User: How does this starting minibinder sit on its target, a YbjN domain-containing protein from a Chloroflexaceae bacterium?

Target: MDESSHEFDRHKNGHREASAELEAAMTMDENLNGLQAFDRLGEYLEANNWHPQRLPDKYVYRTVFRGTNGTFVCYAQIRTDAEQFVFYVLAPVKVPESQHMLVGEYLTRANYGMYIGNFEMDLSDGEVRYKSSFDFEDVELSDELIRNALWPAVRMMDKYLPGMFKCMYGGISPADAIEEIEG

Starting binder: QEEPVSFKEAVKAMKADLEIWEKIINAAIEKAKKNGDEKRLKQVEDLLKQPIQYFEDFKSSDISKDQ

Modelled complex:
């Protein structure tokens, strides 16, 4: 860090050239770390047998995780310009509208107290997913950061899926279903 | 096993999951019939369709063929 007096030189050639150079430098910095993170994510997923399949023209890998209680389609995304990692684990059913409030309560109860990630439900179509995400601005995305965000998500979806099904199919209250998993 | 899997293994795993869930859902159907609960019966029968449709959609989404 030597931003000292020598960088006080303010002889800019005019706002057009200096502005273009500054914008290019800032754009490259934002995209470069994000682009490198996307490549590192792919390498991590491949090396750890996640069988990643890149979605066409997107910074997203699709994987599948086989849990004890279900098999989950997952999406691992890098938002390259924002330098954000986002991992989604999808529940293997969409919730019909008549069950949205029931399942919504169940997921709200499950979410309370979680440290890494949480469940979400799209009320427009009943899609349920677990989201684990973080910002890595100015930080190199590491295997450890990926592993530590990714594994809790698949484990939490697998852990709570049976309770969701008991509410939907078995008529068990959300409170009781949570107590059975957490009690 | 709790592990990531290939698309081919995922299809097999989802099919196995579906067989287990059908058994559970069919038990709920029989309970609704035994209790004479017509609204619940229709609800559970509709719920059976959801994992079947999800599986069929996944099976048709094999992006490995897009290479």
């Amino acid at each position: 860090m030597d931003e000292s007096s020598h960088e006080f030189d303010r002889h800019k050639n005019g706002h057009r050239e200096a502005s273009a150079e500054l914008e290019a430098a800032m754009t490259m910095d934002e995209n470069l770390n994000g682009l490198q993170a996307f490549d590192r994510l792919g390498e991590y997923l491949e090396a750890n047998n996640w069988h990643p399949q890149r979605l066409p023209d997107k910074y997203v890998y699709r994987t599948v995780f086989r849990g004890t209680n279900g098999t989950f389609v997952c999406y691992a995304q890098i938002r390259t310009d924002a330098e954000q990692f986002v991992f989604y684990v999808l529940a293997p059913v969409k919730v019909p509208e008549s069950q949205h409030m029931l399942v919504g309560e169940y997921l709200t109860r499950a979410n309370y107290g979680m440290y890494i990630g949480n469940f979400e439900m799209d009320l427009s179509d009943g899609e349920v997913r677990y989201k684990s995400s973080f910002d890595f601005e100015d930080v190199e995305l590491s295997d450890e950061l990926i592993r530590n965000a990714l594994w809790p998500a698949v484990r939490m979806m697998d852990k709570y899926l049976p309770g969701m099904f008991k509410c939907m199919y078995g008529g068990i209250s959300p409170a009781d279903a949570i107590e059975e998993i957490e009690g | 096993q709790e592990e990531p899997v290939s698309f081919k293994e995922a299809v097999k795993a989802m099919k196995a999951d579906l067989e287990i869930w059908e058994k559970i859902i069919n038990a709920a159907i029989e309970k609704a019939k035994k209790n004479g609960d017509e609204k619940r019966l229709k609800q559970v029968e509709d719920l059976l369709k959801q994992p079947i449709q999800y599986f069929e959609d996944f099976k048709s989404s094999d992006i490995s063929k897009d290479q």

Advisor: It has two helices and an N-terminal loop, where E3 and V5 form backbone hydrogen bonds with target strand residues R66 and V64. Helix 1 lays A10 against target V64, hydrogen-bonds through D17 to target T71, and brings W21 and I25 to target F165 and Y169. Helix 2 meets the target's P92, V93 and P96 through Y54, P51 and L47. All structures and binding effects here are predictions from modelled interfaces, not measurements.

User: What does A13S/L41A/Y54H do to the binder?

Advisor: This candidate is predicted to bind more tightly and becomes the parent. In helix 1, serine keeps alanine's contacts with target R66 and T71 and adds a hydrogen bond to T71, a plausible source of the gain. The smaller H54 stays against target P92 but loses V93, which binder Q50 now reaches. Position 41 has no consistent contact either way. No mutation can be credited alone.

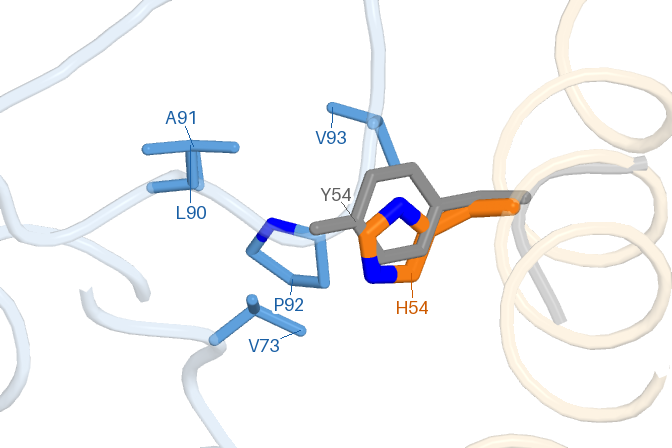
Y54H near target P92 and V93, with the old side chain gray, the new one orange and target residues blue. The close-ups each come from a single predicted structure, whose polar contacts are dashed; the description keeps to bonds found in a majority of the models.

User: What about A10G/V44I/H54Y?

Advisor: Predicted binding is much weaker, and the binder shifts. G10 only grazes target V64, I44 loses valine's faint touch on target Y169, and the restored tyrosine misses target P92. Since the starting design accommodates Y54, the other mutations are suspects, especially glycine, which removes a methyl group from the interface and tends to destabilize helices.

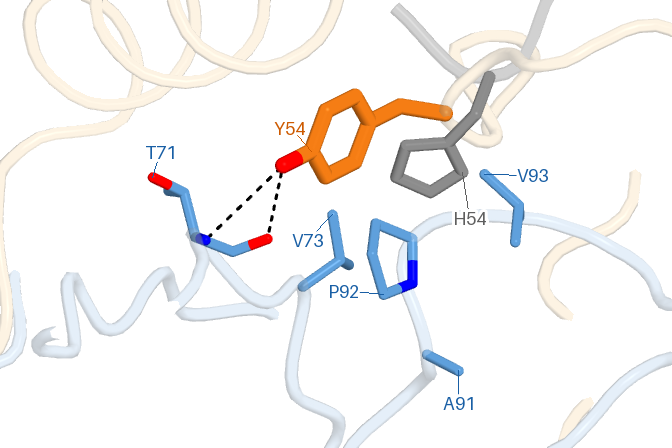
H54Y with target P92 and V93.

User: And M14L/D17S/P51T?

Advisor: It is also predicted to bind much more weakly. L14 and T51 keep their respective contacts with target T71 and V93. S17, probably too short, loses both of aspartate's hydrogen bonds to T71, and binder S13 loses its own. That broken network is the likeliest cause.

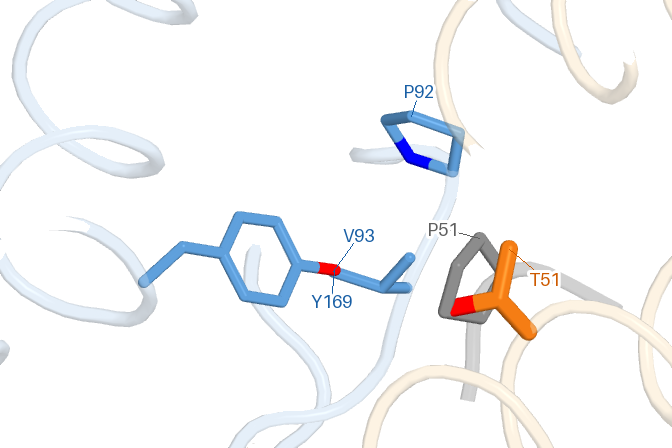
P51T beside target P92, V93 and Y169.

User: How does V5W/R40T fare?

Advisor: The prediction is far weaker binding, with no reliable placement of the binder. In the parent, V5 pairs with the target strand at V64, and R40 hydrogen-bonds to the backbone of target M168 and Y169. A bulky ring might disturb the first, and threonine may lack the reach for the second, but there are no dependable new contacts to check.

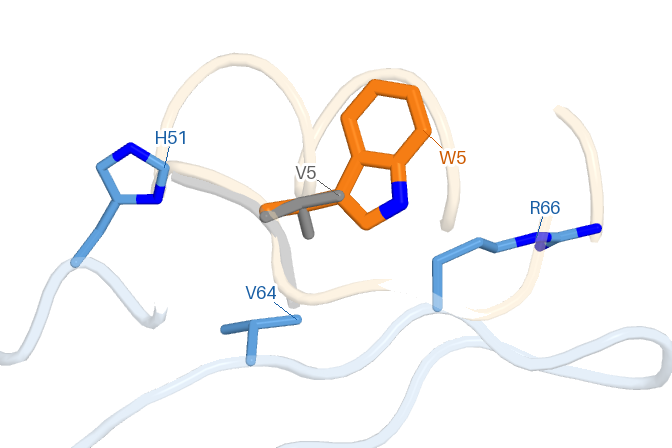
V5W near target H51, V64 and R66.

User: What happens with F7R/L47K?

Advisor: Binding is expected to weaken greatly. R7 puts a positive charge near target R62, where phenylalanine makes only glancing contact. K47 hydrogen-bonds to the target's M168 backbone and still touches Y169, but gives up leucine's packing against P96, Q99 and M168. Both repulsion and lost nonpolar contact could contribute.

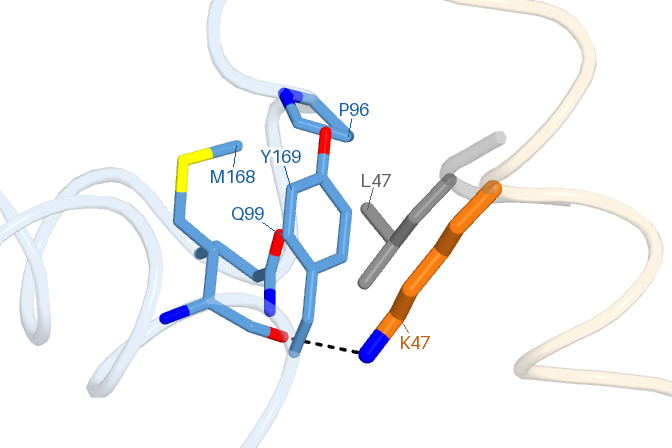
L47K among target P96, Q99, M168 and Y169.

User: Does Q1Y/E9D make a difference?

Advisor: Predicted binding is about the same, so the parent stays. Y1 rests more fully against target R66 than glutamine does, while binder E2 trades contacts with target F65 and G67 for a backbone bond to R66. Position 9 stays clear of the target.

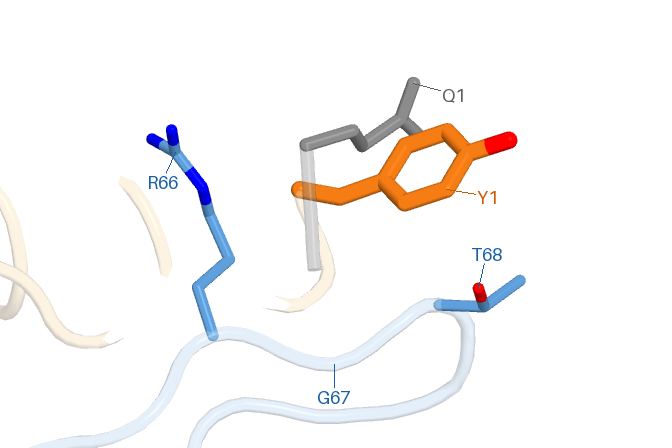
Q1Y beside target R66, G67 and T68.

User: What about E2M/A10K?

Advisor: This candidate is predicted to bind far more weakly, in a shifted pose. M2 removes a like charge near target D158 but sacrifices the hydrogen bond to target T68. K10 still meets target V64, though a long, charged side chain in alanine's place may push helix 1 out of position.

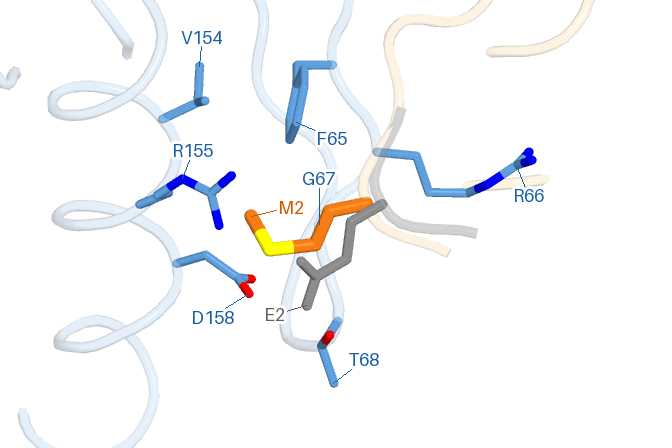
E2M near target F65, G67, T68, R155 and D158.

User: And I25L/P51V?

Advisor: Tighter binding is predicted, and this becomes the parent. L25 remains against target Y169, which binder I24, A28 and V44 now join as L47 leaves it. V51 keeps proline's contact with target V93 and also reaches F165. Fuller nonpolar packing around these two rings probably helps, as may removing a proline from helix 2, though neither mutation is isolated.

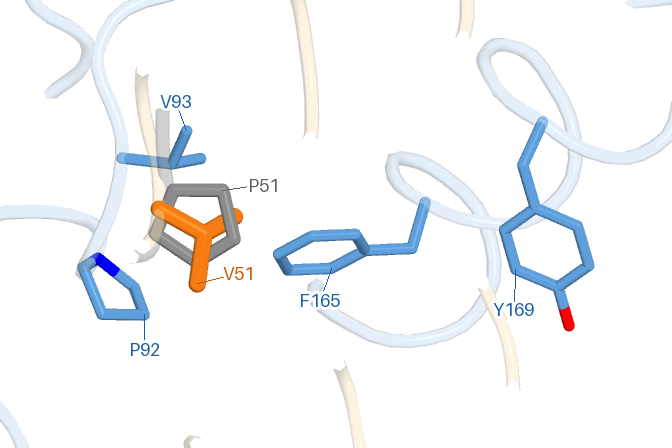
P51V with target V93, F165 and Y169.

User: What does E3A/S13T do to that parent?

Advisor: It leaves predicted binding essentially unchanged and is not kept. A3 loses the parent's salt bridge to target R66 but retains the backbone bond, and binder D17 takes up a salt bridge with R66. T13 still offers a hydroxyl to target T71, preserving that hydrogen bond.

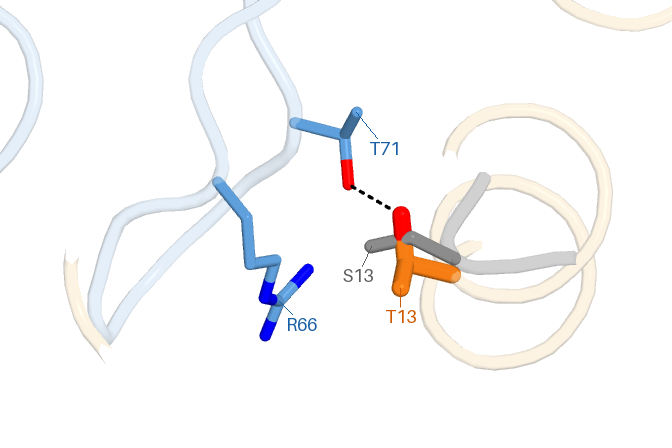
S13T beside target R66 and T71.

User: How about L25Q/Q43T?

Advisor: The candidate is predicted to bind much more weakly. Q25 still touches target Y169, but binder I24 loses that ring and V51 loses target F165. Position 43 only skims target Q99 before and after, so the more likely problem is a polar amide unsettling the nonpolar cluster.

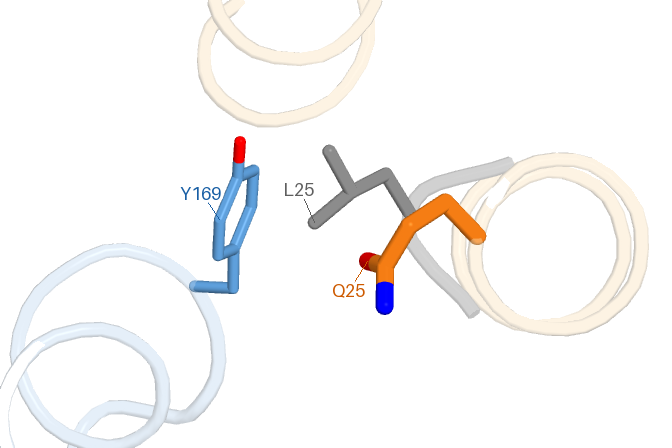
L25Q next to target Y169.

User: And E3K/S6T/Q50A?

Advisor: No real change in binding is predicted. K3 keeps the backbone bond to target R66 despite losing the salt bridge, T6 meets target H51 as serine does, and A50 retains only a light touch on target K94. These side chains appear to have some latitude, and the parent stands.

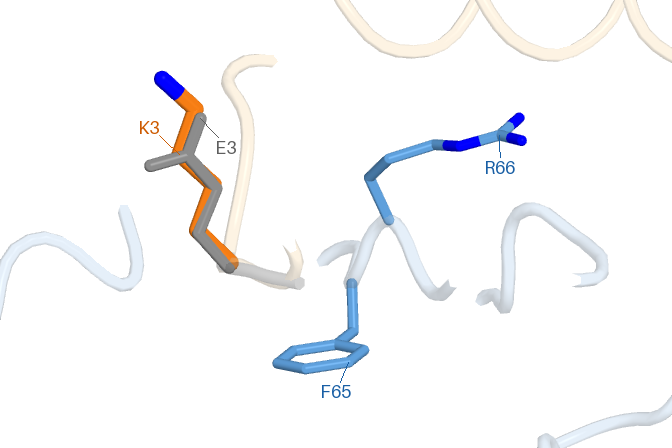
E3K near target F65 and R66.

User: What comes of F7D/Q50W?

Advisor: It is predicted to bind more weakly. D7 gains a salt bridge to target R62 and a hydrogen bond to Q53, while W50 spreads over target K94, V95 and P96. Elsewhere, binder A28, D46 and H54 lose target Y169, P96 and P92, respectively. The new contacts may come at the expense of how the helices sit.

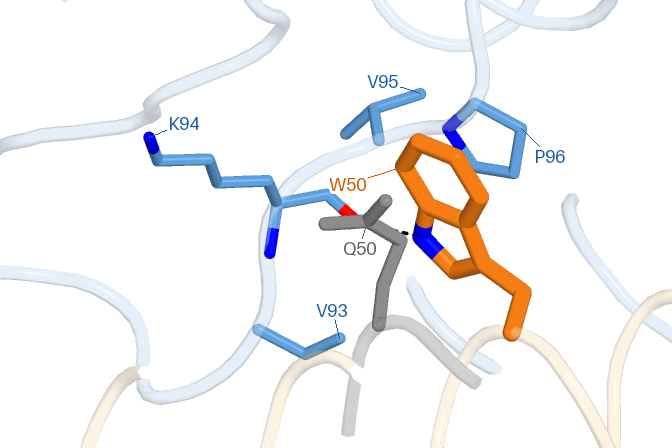
Q50W alongside target K94, V95 and P96.

User: What about E2I/L47Q?

Advisor: Weaker binding is expected. I2 stays against target F65 and G67 but cannot hydrogen-bond through its side chain to T68. Q47 keeps target P96 and bonds to Y169, yet abandons F165 and M168. The new polar contact seems a poor trade for leucine's packing, although I2 may share the cost.

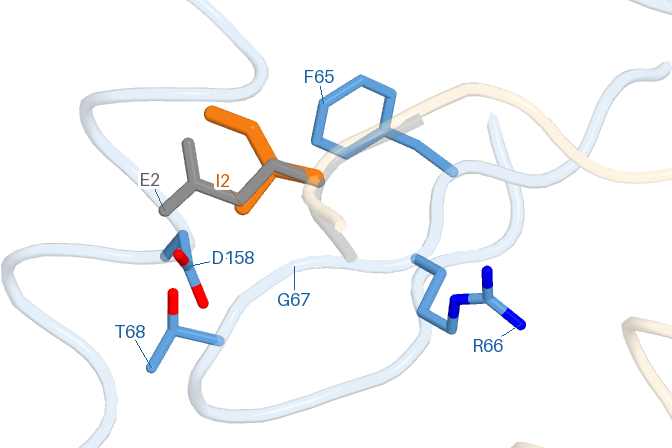
E2I with target F65, G67, T68 and D158.

User: How does E3D/V5R compare?

Advisor: It is predicted to bind about as tightly as the parent, which stays. D3 loses the salt bridge to target R66 and R5 loses packing against target V64, but both backbone bonds survive. The pairing seems to matter more than these side chains, and length alone is no obstacle at position 5.

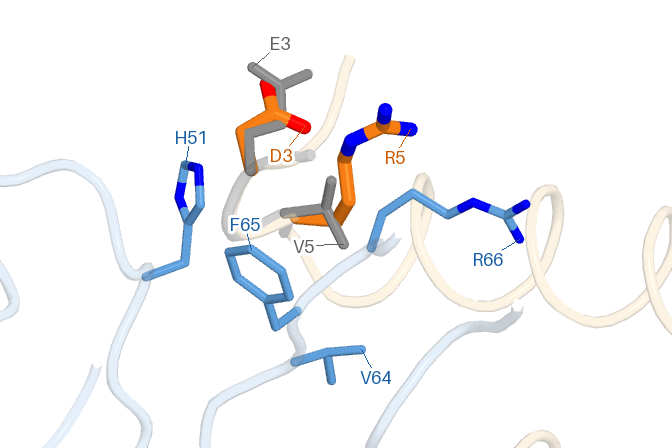
V5R and E3D near target V64, F65 and R66.

User: And M14K/S64T?

Advisor: Predicted binding holds level, so neither mutation is carried forward. Lysine's hydrocarbon stem can lie against target T71 much as methionine does, and K14 adds a hydrogen bond to that residue's backbone. In the binder's tail, T64 newly touches target Q53. Neither addition brings an evident benefit.

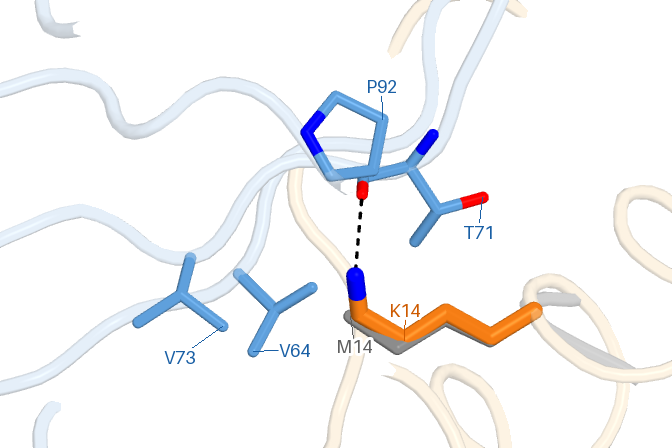
M14K near target V64, T71 and V73.

User: What does V5T/L47E do?

Advisor: This one is predicted to bind more weakly. T5, similar to valine in shape, preserves the contacts with target V64 and R66. E47, like glutamine there, exchanges target F165 and M168 for a hydrogen bond to Y169. That points to the loss of leucine as the likelier cause.

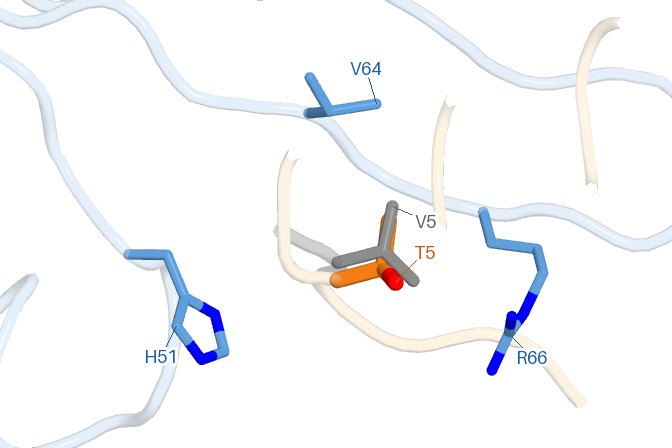
V5T beside target H51, V64 and R66.

User: What about A10K/L25D?

Advisor: Predicted binding drops steeply, and the binder repositions. K10 leaves target V64 to hydrogen-bond with H51, while D25 leaves target Y169 for a salt bridge with R62. Binder S13 also loses its bond to target T71. Charging two nonpolar contact positions appears incompatible with the parent's arrangement.

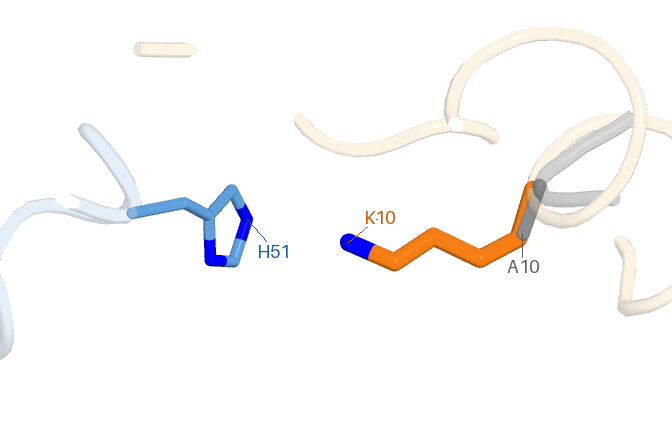
A10K near target H51, with the old binder laid onto the new pose.

User: And E3P/F7N/D17N?

Advisor: Much weaker binding is predicted. N17 retains aspartate's hydrogen bonds to target T71, and position 7 remains marginal. P3 loses both the salt bridge and the backbone bond to target R66. Proline has no backbone NH to donate, and alanine, lysine and aspartate all keep that bond, so disrupted pairing is the leading explanation.

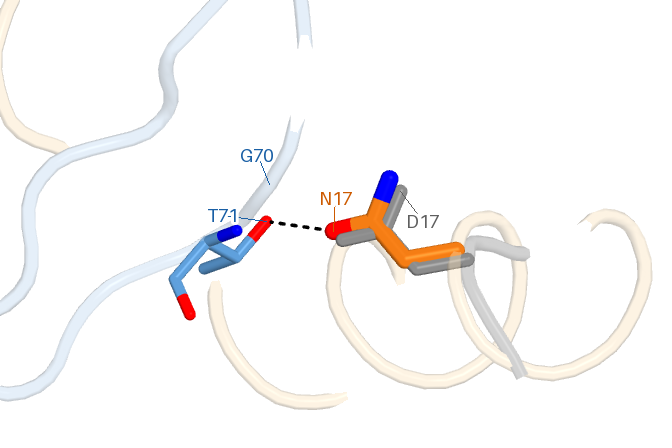
D17N beside target G70 and T71.

User: Which design comes out best overall?

Advisor: The one carrying A13S/I25L/L41A/P51V/Y54H, which has a confidently modelled interface and is predicted to bind more tightly than the start.

Final binder: QEEPVSFKEAVKSMKADLEIWEKILNAAIEKAKKNGDEKRAKQVEDLLKQVIQHFEDFKSSDISKDQ

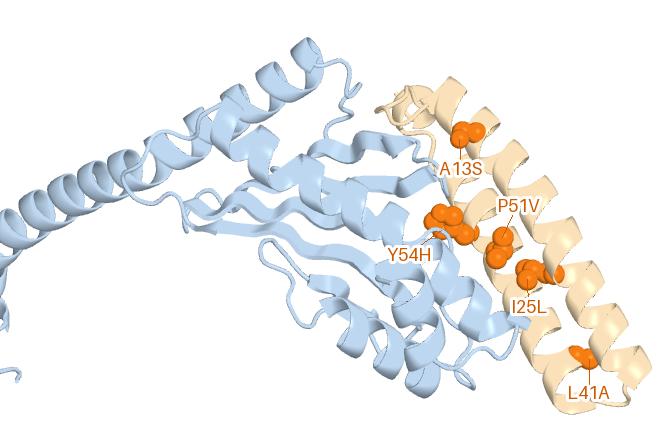
The whole final complex, with the target pale blue, the binder pale orange and side chains that differ from the start shown as orange spheres.

User: What does this target want from a binder?

Advisor: The predictions favor three features, though each is inferred from combined mutations. The first is backbone pairing from binder positions 3 and 5 to target R66 and V64. Several side chains work there, but candidates with proline at 3 or tryptophan at 5 fare badly, as do those losing E2's hydrogen bond to target T68.

The second is a close fit for helix 1: alanine at 10 against target V64, serine or threonine at 13, and aspartate at 17 hydrogen-bonding to target T71. Glycine or lysine at 10 accompanies a shifted pose.

The third is nonpolar packing around target V93, P96, F165, M168 and Y169, supplied by binder W21, I24, L25, L47 and V51, with H54 against target P92. The predictions argue against polar or charged residues at 25 and 47, and against adding hydrogen bonds or salt bridges at the expense of that packing.